How can one binder satisfy a surface that mixes oily side chains, charges of both signs and backbone groups in need of hydrogen bonds? That is the problem posed by this site on a DUF2498 family protein from Vibrio ostreicida, where helix, strand and loop meet. The binder is a nanobody of 121 residues. All structures and binding outcomes here are model predictions, and experiments might show something different.

Target sequence: MNKKQIISKSDLILIANHLIQQHSDYLPDMRADSVSEQNGVVVFKGDCLLDKHGFPSTHTPKAFNIFKYLTLRLSKEFTLQP

Starting nanobody: EVQLVESGGGTVQPGGSLRLSCEVSGTISDIYEMGWDRQAPGKQRELVATILSDGTTNYADSVKGRFAISRDKDKNTVYLEMNNLKPEDTAVYYCDVAQIYRGTRTFEDSWGQGTQVTVSS

Co-folded model of the target and the binder:
């Protein structure tokens, strides 16, 4: 099953945000805001949970882990509509 | 926009060694993470190693003790030293970088085209 399903950006973002809420590292306000495709992967953009000074917080590694997880998991199943 | 150029792939015998390099160029902001992922034929892409801006490293269990990730901050280059290579390490290896954009408070991930590593007897 190596075929990828063609999907719209909006539908993929909905799936991604559902997966975010189920992830063990989930924190409030985590969400995927946009998605693009490059070199065979779908890449998500979203809040990296910086502190009030604009630096990585203690939560930033969890946000990174979630976005990495989304890319690795969803890129095997989906490719974006042209 | 950034460009990632992987190099150092090739064919080696089991037990051999390779060193992968990935140079990041273009419009570079605040690099949070650099890493390596791989995809073997018929398998899903998996994380191999990451190095964070604070120097923290993480490895997949299958490569711990054999692979070492490092970076050269002056050149925005990440390396993967691969030792005691096994046939199951055969895959396309991809470089990735995650940047932080402080103005929008978001990550931006970029991924390279990949370099082939083949371990065969």

Numbering runs sequentially along each chain, with no antibody scheme. Target residues are always marked as such; all others belong to the nanobody. At the start, the CDR3 loop lies along target Lys45 to Cys48, CDR1 rests on target Phe64, and framework residues reach target Lys68 and its neighbours. Each round changes the template, meaning the best design so far.

Q: In the starting template, Tyr32 touches target Pro56, Thr60 and Phe64, Glu33 touches target Phe64, and Thr106 lies against target Lys45 and Gly46. Would Tyr32Asn/Glu33Gln/Thr106Asp be predicted to help or hurt the interaction?

A: Hurt, and badly, so the template stays. The variant cannot be placed on the target with confidence, leaving no contacts to explain the loss or single out a change.

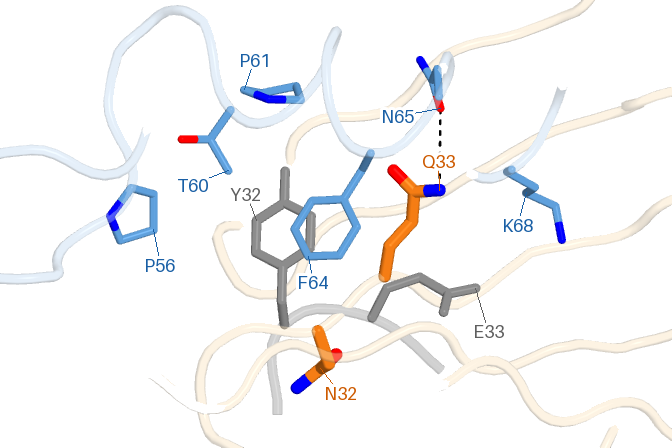
Tyr32Asn and Glu33Gln near target Pro56, Thr60 and Phe64, with old side chains gray, new ones orange and target residues blue. Each close-up shows one of several predicted models, with close polar atoms joined by dashes; some don't hold up in repeat predictions, and the text doesn't count them.

Q: In CDR3, Phe107 pairs backbones with target Gly46 and contacts target Cys48, Thr60, Ala63, Phe64 and Phe67. Glu108 has no steady partner, while Asp109 touches target Val43 and hydrogen-bonds through its backbone to target Gln38. Is Phe107Ile/Glu108Gln/Asp109Leu expected to increase affinity?

A: Yes, an increase is expected, and this becomes the template. Ile107 keeps the backbone bond and target Cys48, Phe64 and Phe67. Gln108 hydrogen-bonds to the backbone of target Phe44, Leu109 settles against target Phe67 and Lys68, and Glu33 gains a salt bridge to that lysine. Trading acids for a hydrogen-bond donor and an oily group plausibly suits this surface, though no single change can be credited.

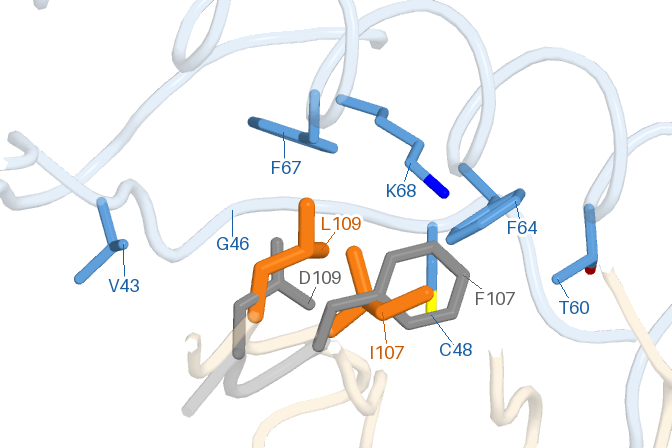
Phe107Ile and Asp109Leu among target Cys48, Phe64, Phe67 and Lys68.

Q: Arg102 in CDR3 rests on target Gly54, in a loop. Does Arg102Leu leave predicted binding better or worse than the template's?

A: Worse, and it is dropped. Leucine only grazes target Leu50 and Gly54, although Ile100 gains contact with target Cys48. The shorter side chain probably cannot follow the loop as well.

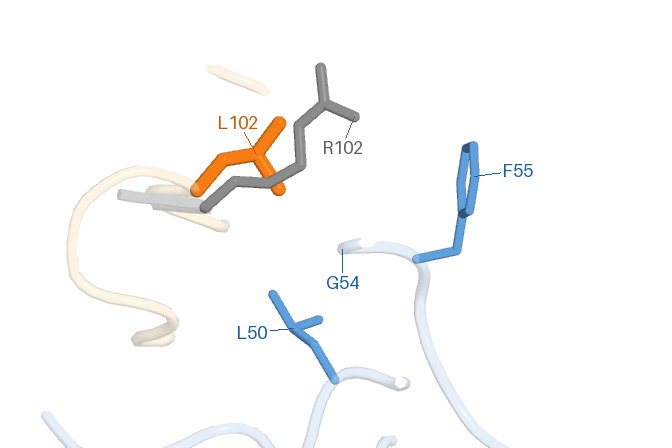
Arg102Leu beside target Leu50, Gly54 and Phe55.

Q: Ile107 sits against target Cys48, Phe64 and Phe67. Does the Ile107Thr variant outperform the template in modelled binding?

A: No, it underperforms by a wide margin, so isoleucine stays. Threonine keeps target Cys48 and the backbone bond to target Gly46 but loses both rings, and the salt bridge from Asp37 to target Lys68 disappears. A smaller, polar side chain likely leaves this hydrophobic patch poorly covered.

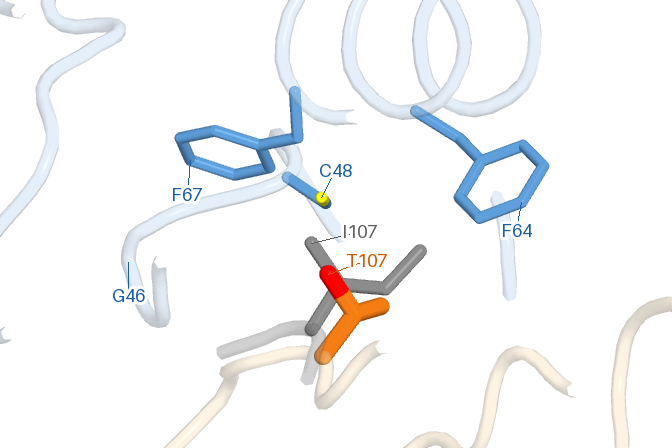
Ile107Thr with target Gly46, Cys48, Phe64 and Phe67.

Q: Leu109 contacts target Phe67 and Lys68. Would the Leu109Tyr variant be expected to bind better or worse than the template?

A: Much worse, and it is discarded. Tyrosine keeps both partners and adds target Phe64, so the contacts alone do not explain the loss. Its rigid ring may be too bulky here.

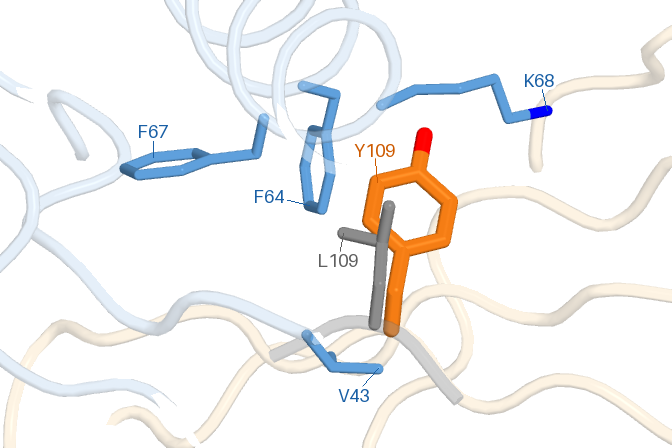
Leu109Tyr near target Val43, Phe64, Phe67 and Lys68.

Q: Thr106 in CDR3 lies over target strand residues Lys45 and Gly46. Is the Thr106Lys variant predicted to be a weaker or stronger partner?

A: Stronger, it appears, and it becomes the template. Lysine keeps those contacts and forms salt bridges with target Asp33 and Asp47. Leu109 gains a backbone bond with target Phe44, while Arg105 loses one with target Cys48. The likely benefit is a long, positive side chain reaching acids that threonine left unpaired.

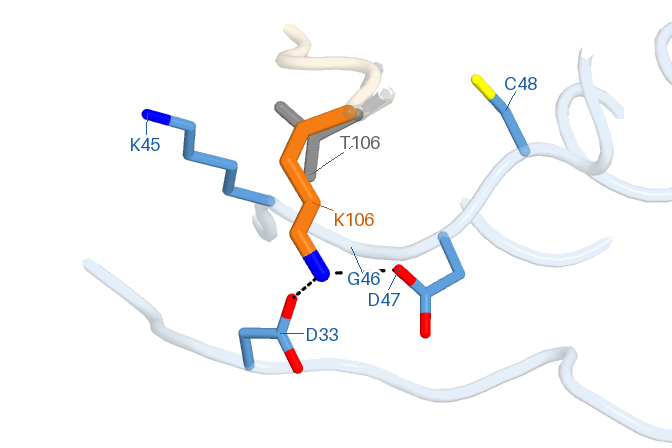
Thr106Lys with target Asp33, Lys45, Gly46 and Asp47.

Q: Ile100 touches target Leu50 and Pro56, Ile107 target Cys48, Phe64 and Phe67, and Leu109 target Phe44, Phe67 and Lys68. Would Ile100Val/Ile107Leu/Leu109Phe help or hurt the computed interaction?

A: Hurt, greatly, and none is kept. Val100 exchanges target Pro56 for target Cys48, and Leu107 retains isoleucine's partners. Phe109 adds target Phe64, but both it and Gln108 lose their hydrogen bonds to target Phe44. Disturbed strand pairing may be responsible, though this round cannot separate the changes.

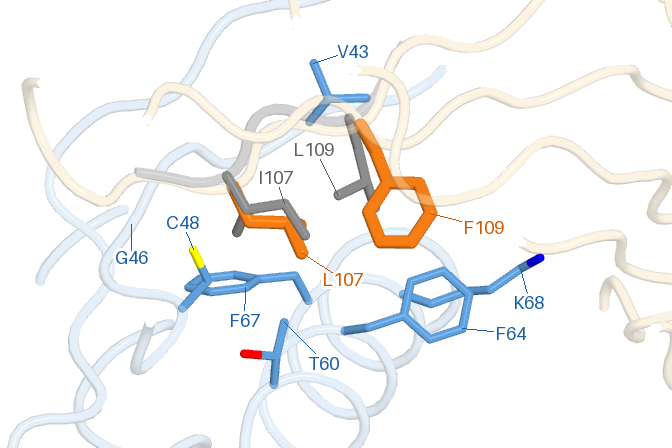
Ile107Leu and Leu109Phe among target Cys48, Phe64, Phe67 and Lys68.

Q: Leu109 pairs backbones with target Phe44 and leans on target Phe67 and Lys68. Is Leu109Phe alone expected to increase affinity?

A: No; a large decrease is expected, and leucine stays. The ring again reaches target Phe64, and positions 108 and 109 again lose their bonds to target Phe44. Since tyrosine also fares poorly, the trouble is probably aromatic bulk, with or without a hydroxyl. Touching more residues need not mean fitting better.

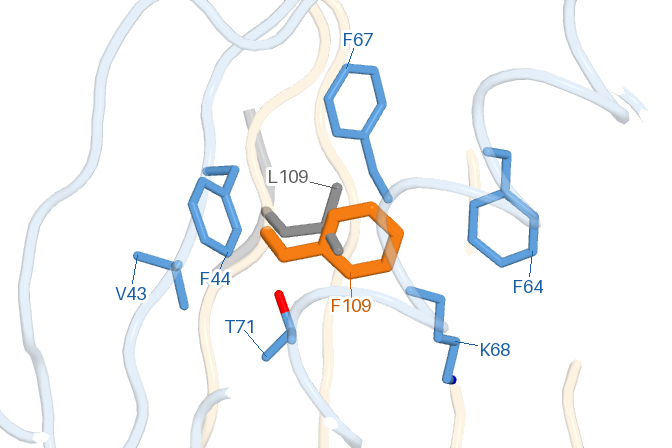
Leu109Phe beside target Phe44, Phe64, Phe67 and Lys68.

Q: Glu33 touches target Phe64 and bridges to target Lys68. Gln108 and Leu109 both bond to target Phe44, the former also touching target Lys45 and the latter target Phe67 and Lys68. Does Glu33Gln/Gln108Val/Leu109Glu leave predicted binding better or worse?

A: Far worse, so the template stands. Glu109 takes up a salt bridge to target Lys68 as position 33 gives one up, but it leaves target Phe67, and the bonds to target Phe44 vanish. The new charge pair apparently cannot repay these combined losses.

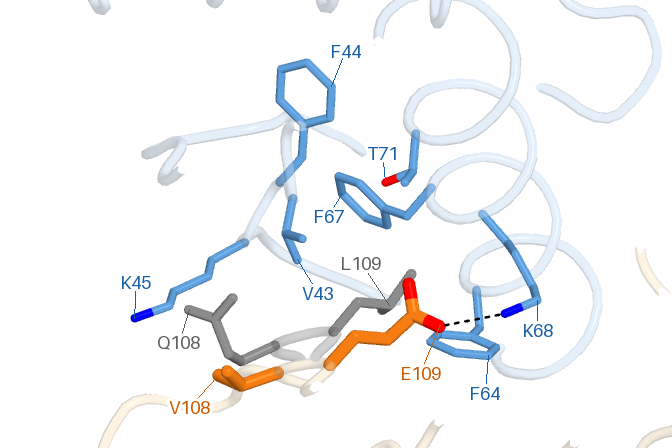
Gln108Val and Leu109Glu near target Phe44, Lys45, Phe67 and Lys68.

Q: Leu52 in CDR2 has no lasting contact with the target. Is the Leu52Arg variant predicted to outperform the template at binding?

A: No, it underperforms severely and is set aside. Arginine reaches target Pro61, while farther away Gln108 loses its bond to target Phe44. The nanobody may shift slightly, but the contacts do not clearly explain so large a loss.

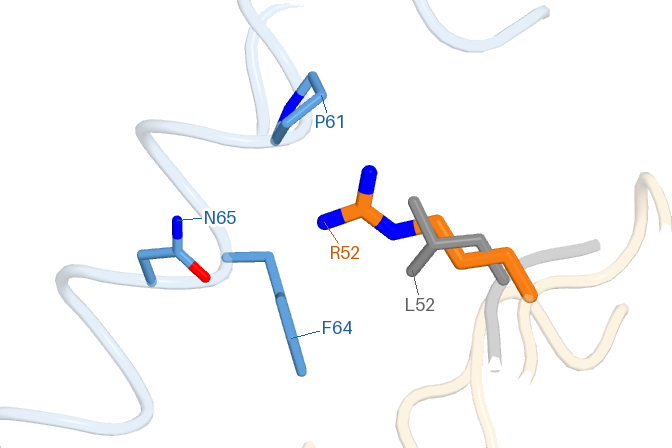
Leu52Arg near target Pro61, Phe64 and Asn65.

Q: Tyr32 covers target Pro56, Thr60 and Phe64, Ala98 touches target Phe64, and Ile107 meets target Cys48, Phe64 and Phe67. Would the Tyr32Ile/Ala98Pro/Ile107Leu variant be expected to bind better or worse?

A: Worse than the template, which is retained. Pro98 still touches target Phe64, but Ile32 trades that ring for target Pro61, and Leu107 loses target Phe67. The bonds to target Phe44 and the Asp37 salt bridge also go. Together the changes seem to loosen the fit around the target's aromatic patch.

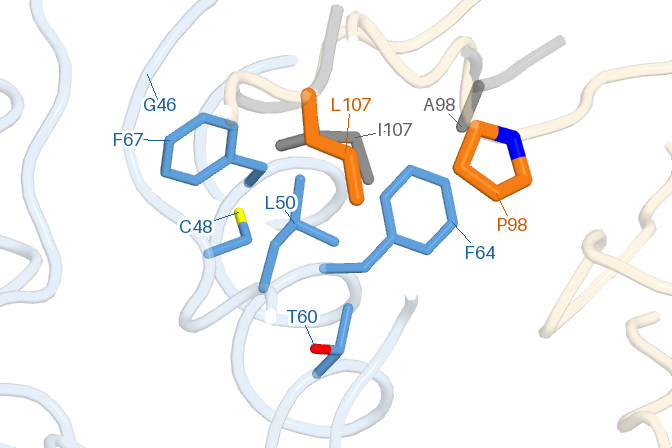
Ala98Pro and Ile107Leu with target Cys48, Phe64 and Phe67.

Q: Tyr32 rests on target Pro56, Thr60 and Phe64, Thr50 in CDR2 just brushes target Lys68, and Tyr101 contacts target Lys45. Is the Tyr32His/Thr50Arg/Tyr101Phe variant modelled as a weaker or stronger partner?

A: Much weaker, it appears, and it is not kept. Arg50 hydrogen-bonds to target Asn65, but His32 holds only target Pro56, Phe101 has no steady partner, and the bonds to target Phe44 are lost. These losses probably outweigh the new bond, though their individual shares are unknown.

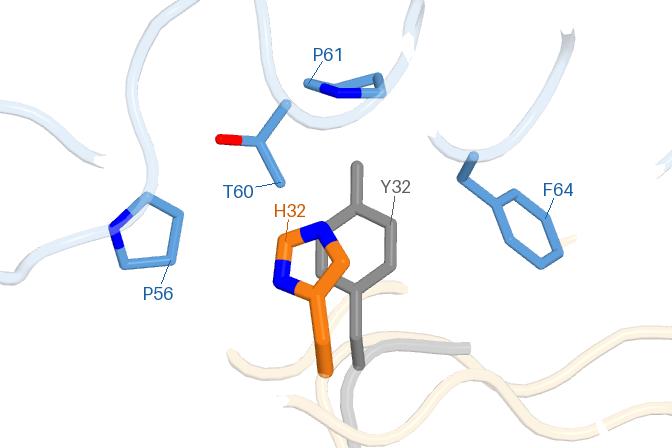
Tyr32His beside target Pro56, Thr60, Pro61 and Phe64.

Q: Gln108 hydrogen-bonds to the backbone of target Phe44 and lies against target Lys45. Would Gln108Ile help or hurt predicted binding?

A: Hurt, considerably, so glutamine remains. Isoleucine still touches target Lys45, but its side chain cannot hydrogen-bond, and neighbouring Leu109 loses its backbone pairing too. This suggests that the amide helps fasten CDR3 to the target strand.

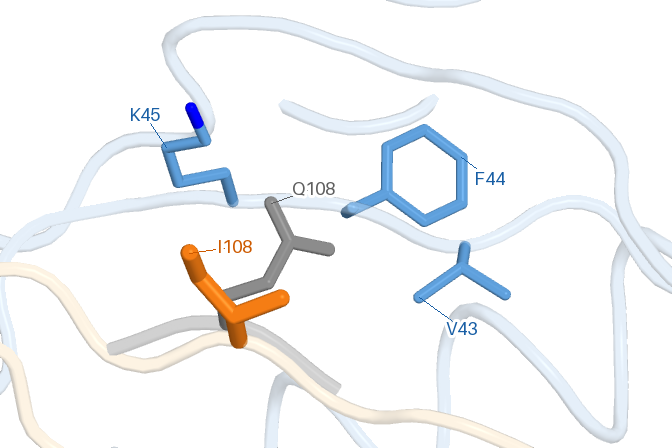
Gln108Ile along target Val43, Phe44 and Lys45.

Q: Ala98 in CDR3 nestles against target Phe64. Is Ala98Gly expected to increase affinity?

A: No; a decrease is expected, and alanine stays. Glycine hardly reaches the ring, and among several shifts elsewhere Asp37 loses its salt bridge to target Lys68. Removing the methyl group probably opens a small gap and makes the backbone more flexible.

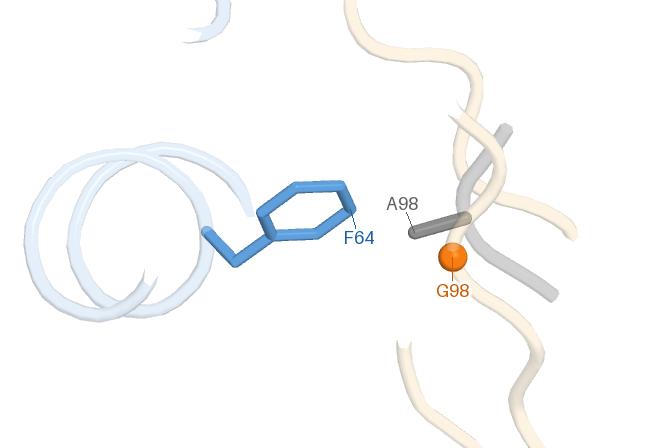
Ala98Gly next to target Phe64.

Q: Arg102 now hydrogen-bonds to the backbone of target His53 and Gly54, Lys106 bridges to target Asp33 and Asp47, and Gln108 bonds to target Phe44. Does Arg102Tyr/Lys106Asp/Gln108Trp leave computed binding better or worse?

A: Far worse, and the template is unchanged. Tyr102 touches target Gly54 and Trp108 target Lys45, both without the former hydrogen bonds. Asp106 forms a salt bridge with target Lys45 but sits close to the like charge of target Asp33. Repulsion and lost polar bonds may both contribute.

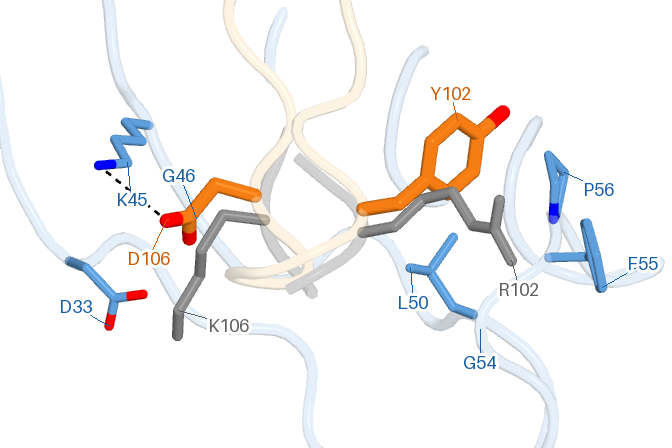
Arg102Tyr and Lys106Asp with target Asp33, Lys45, Gly54 and Phe55.

Q: Ala98 contacts target Phe64, Ile107 contacts target Cys48, Phe64 and Phe67, and Ser110 skims target Gln38. Is the Ala98Val/Ile107Phe/Ser110Arg variant predicted to outperform the template at binding?

A: No, it underperforms heavily and is dropped. No reliable arrangement of the complex emerges, so contacts offer no explanation. Crowding near target Phe64 is conceivable, although the starting design accommodates Phe107.

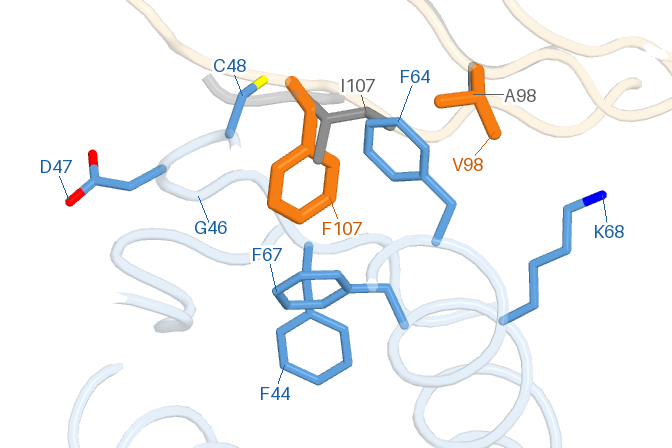
Ala98Val and Ile107Phe near target Cys48, Phe64 and Phe67.

The best design overall is the template from round six, carrying Thr106Lys/Phe107Ile/Glu108Gln/Asp109Leu. It is predicted to bind far better than the starting nanobody, with moderate confidence in the modelled interface.

Final nanobody: EVQLVESGGGTVQPGGSLRLSCEVSGTISDIYEMGWDRQAPGKQRELVATILSDGTTNYADSVKGRFAISRDKDKNTVYLEMNNLKPEDTAVYYCDVAQIYRGTRKIQLSWGQGTQVTVSS

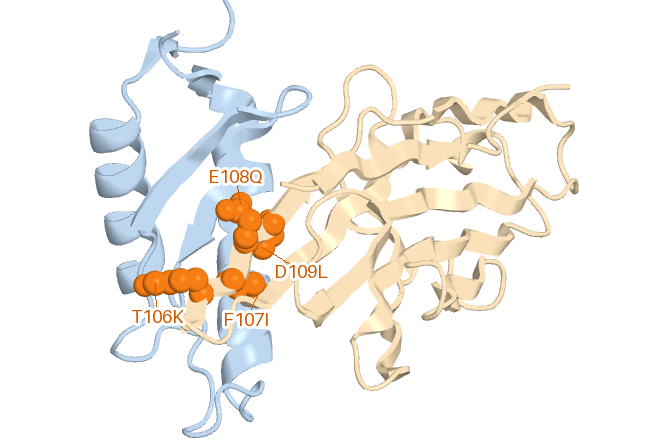
The whole final complex, with the target pale blue, the nanobody pale orange and side chains that differ from the start as orange spheres.

The predictions favor a binder whose CDR3 runs along the target strand, pairing backbones with target Phe44 and Gly46 while alternating polar and oily side chains. Position 106 does best with a long positive group for target Asp33 and Asp47, and 108 with an amide that bonds to the target backbone. Isoleucine at 107 and leucine at 109 give aliphatic cover to the helix bearing target Phe64 and Phe67.

Around this core, the favored design keeps Tyr32 and the small Ala98 against target Phe64, and Arg102 on the loop at target Gly54. Glu33, Asp37 and Asp96 pair with target Lys68, and Trp111 covers target Val41, Thr71 and Leu72, though no round isolates these roles. The predictions argue against aromatic rings at 109, a small polar residue at 107, aliphatic replacements at 102 or 108, glycine at 98 and arginine at 52. Acids at 106 or 109 also look unfavorable, on the weaker evidence of combined changes, as do extra contacts that come at the cost of the hydrogen bonds to target Phe44.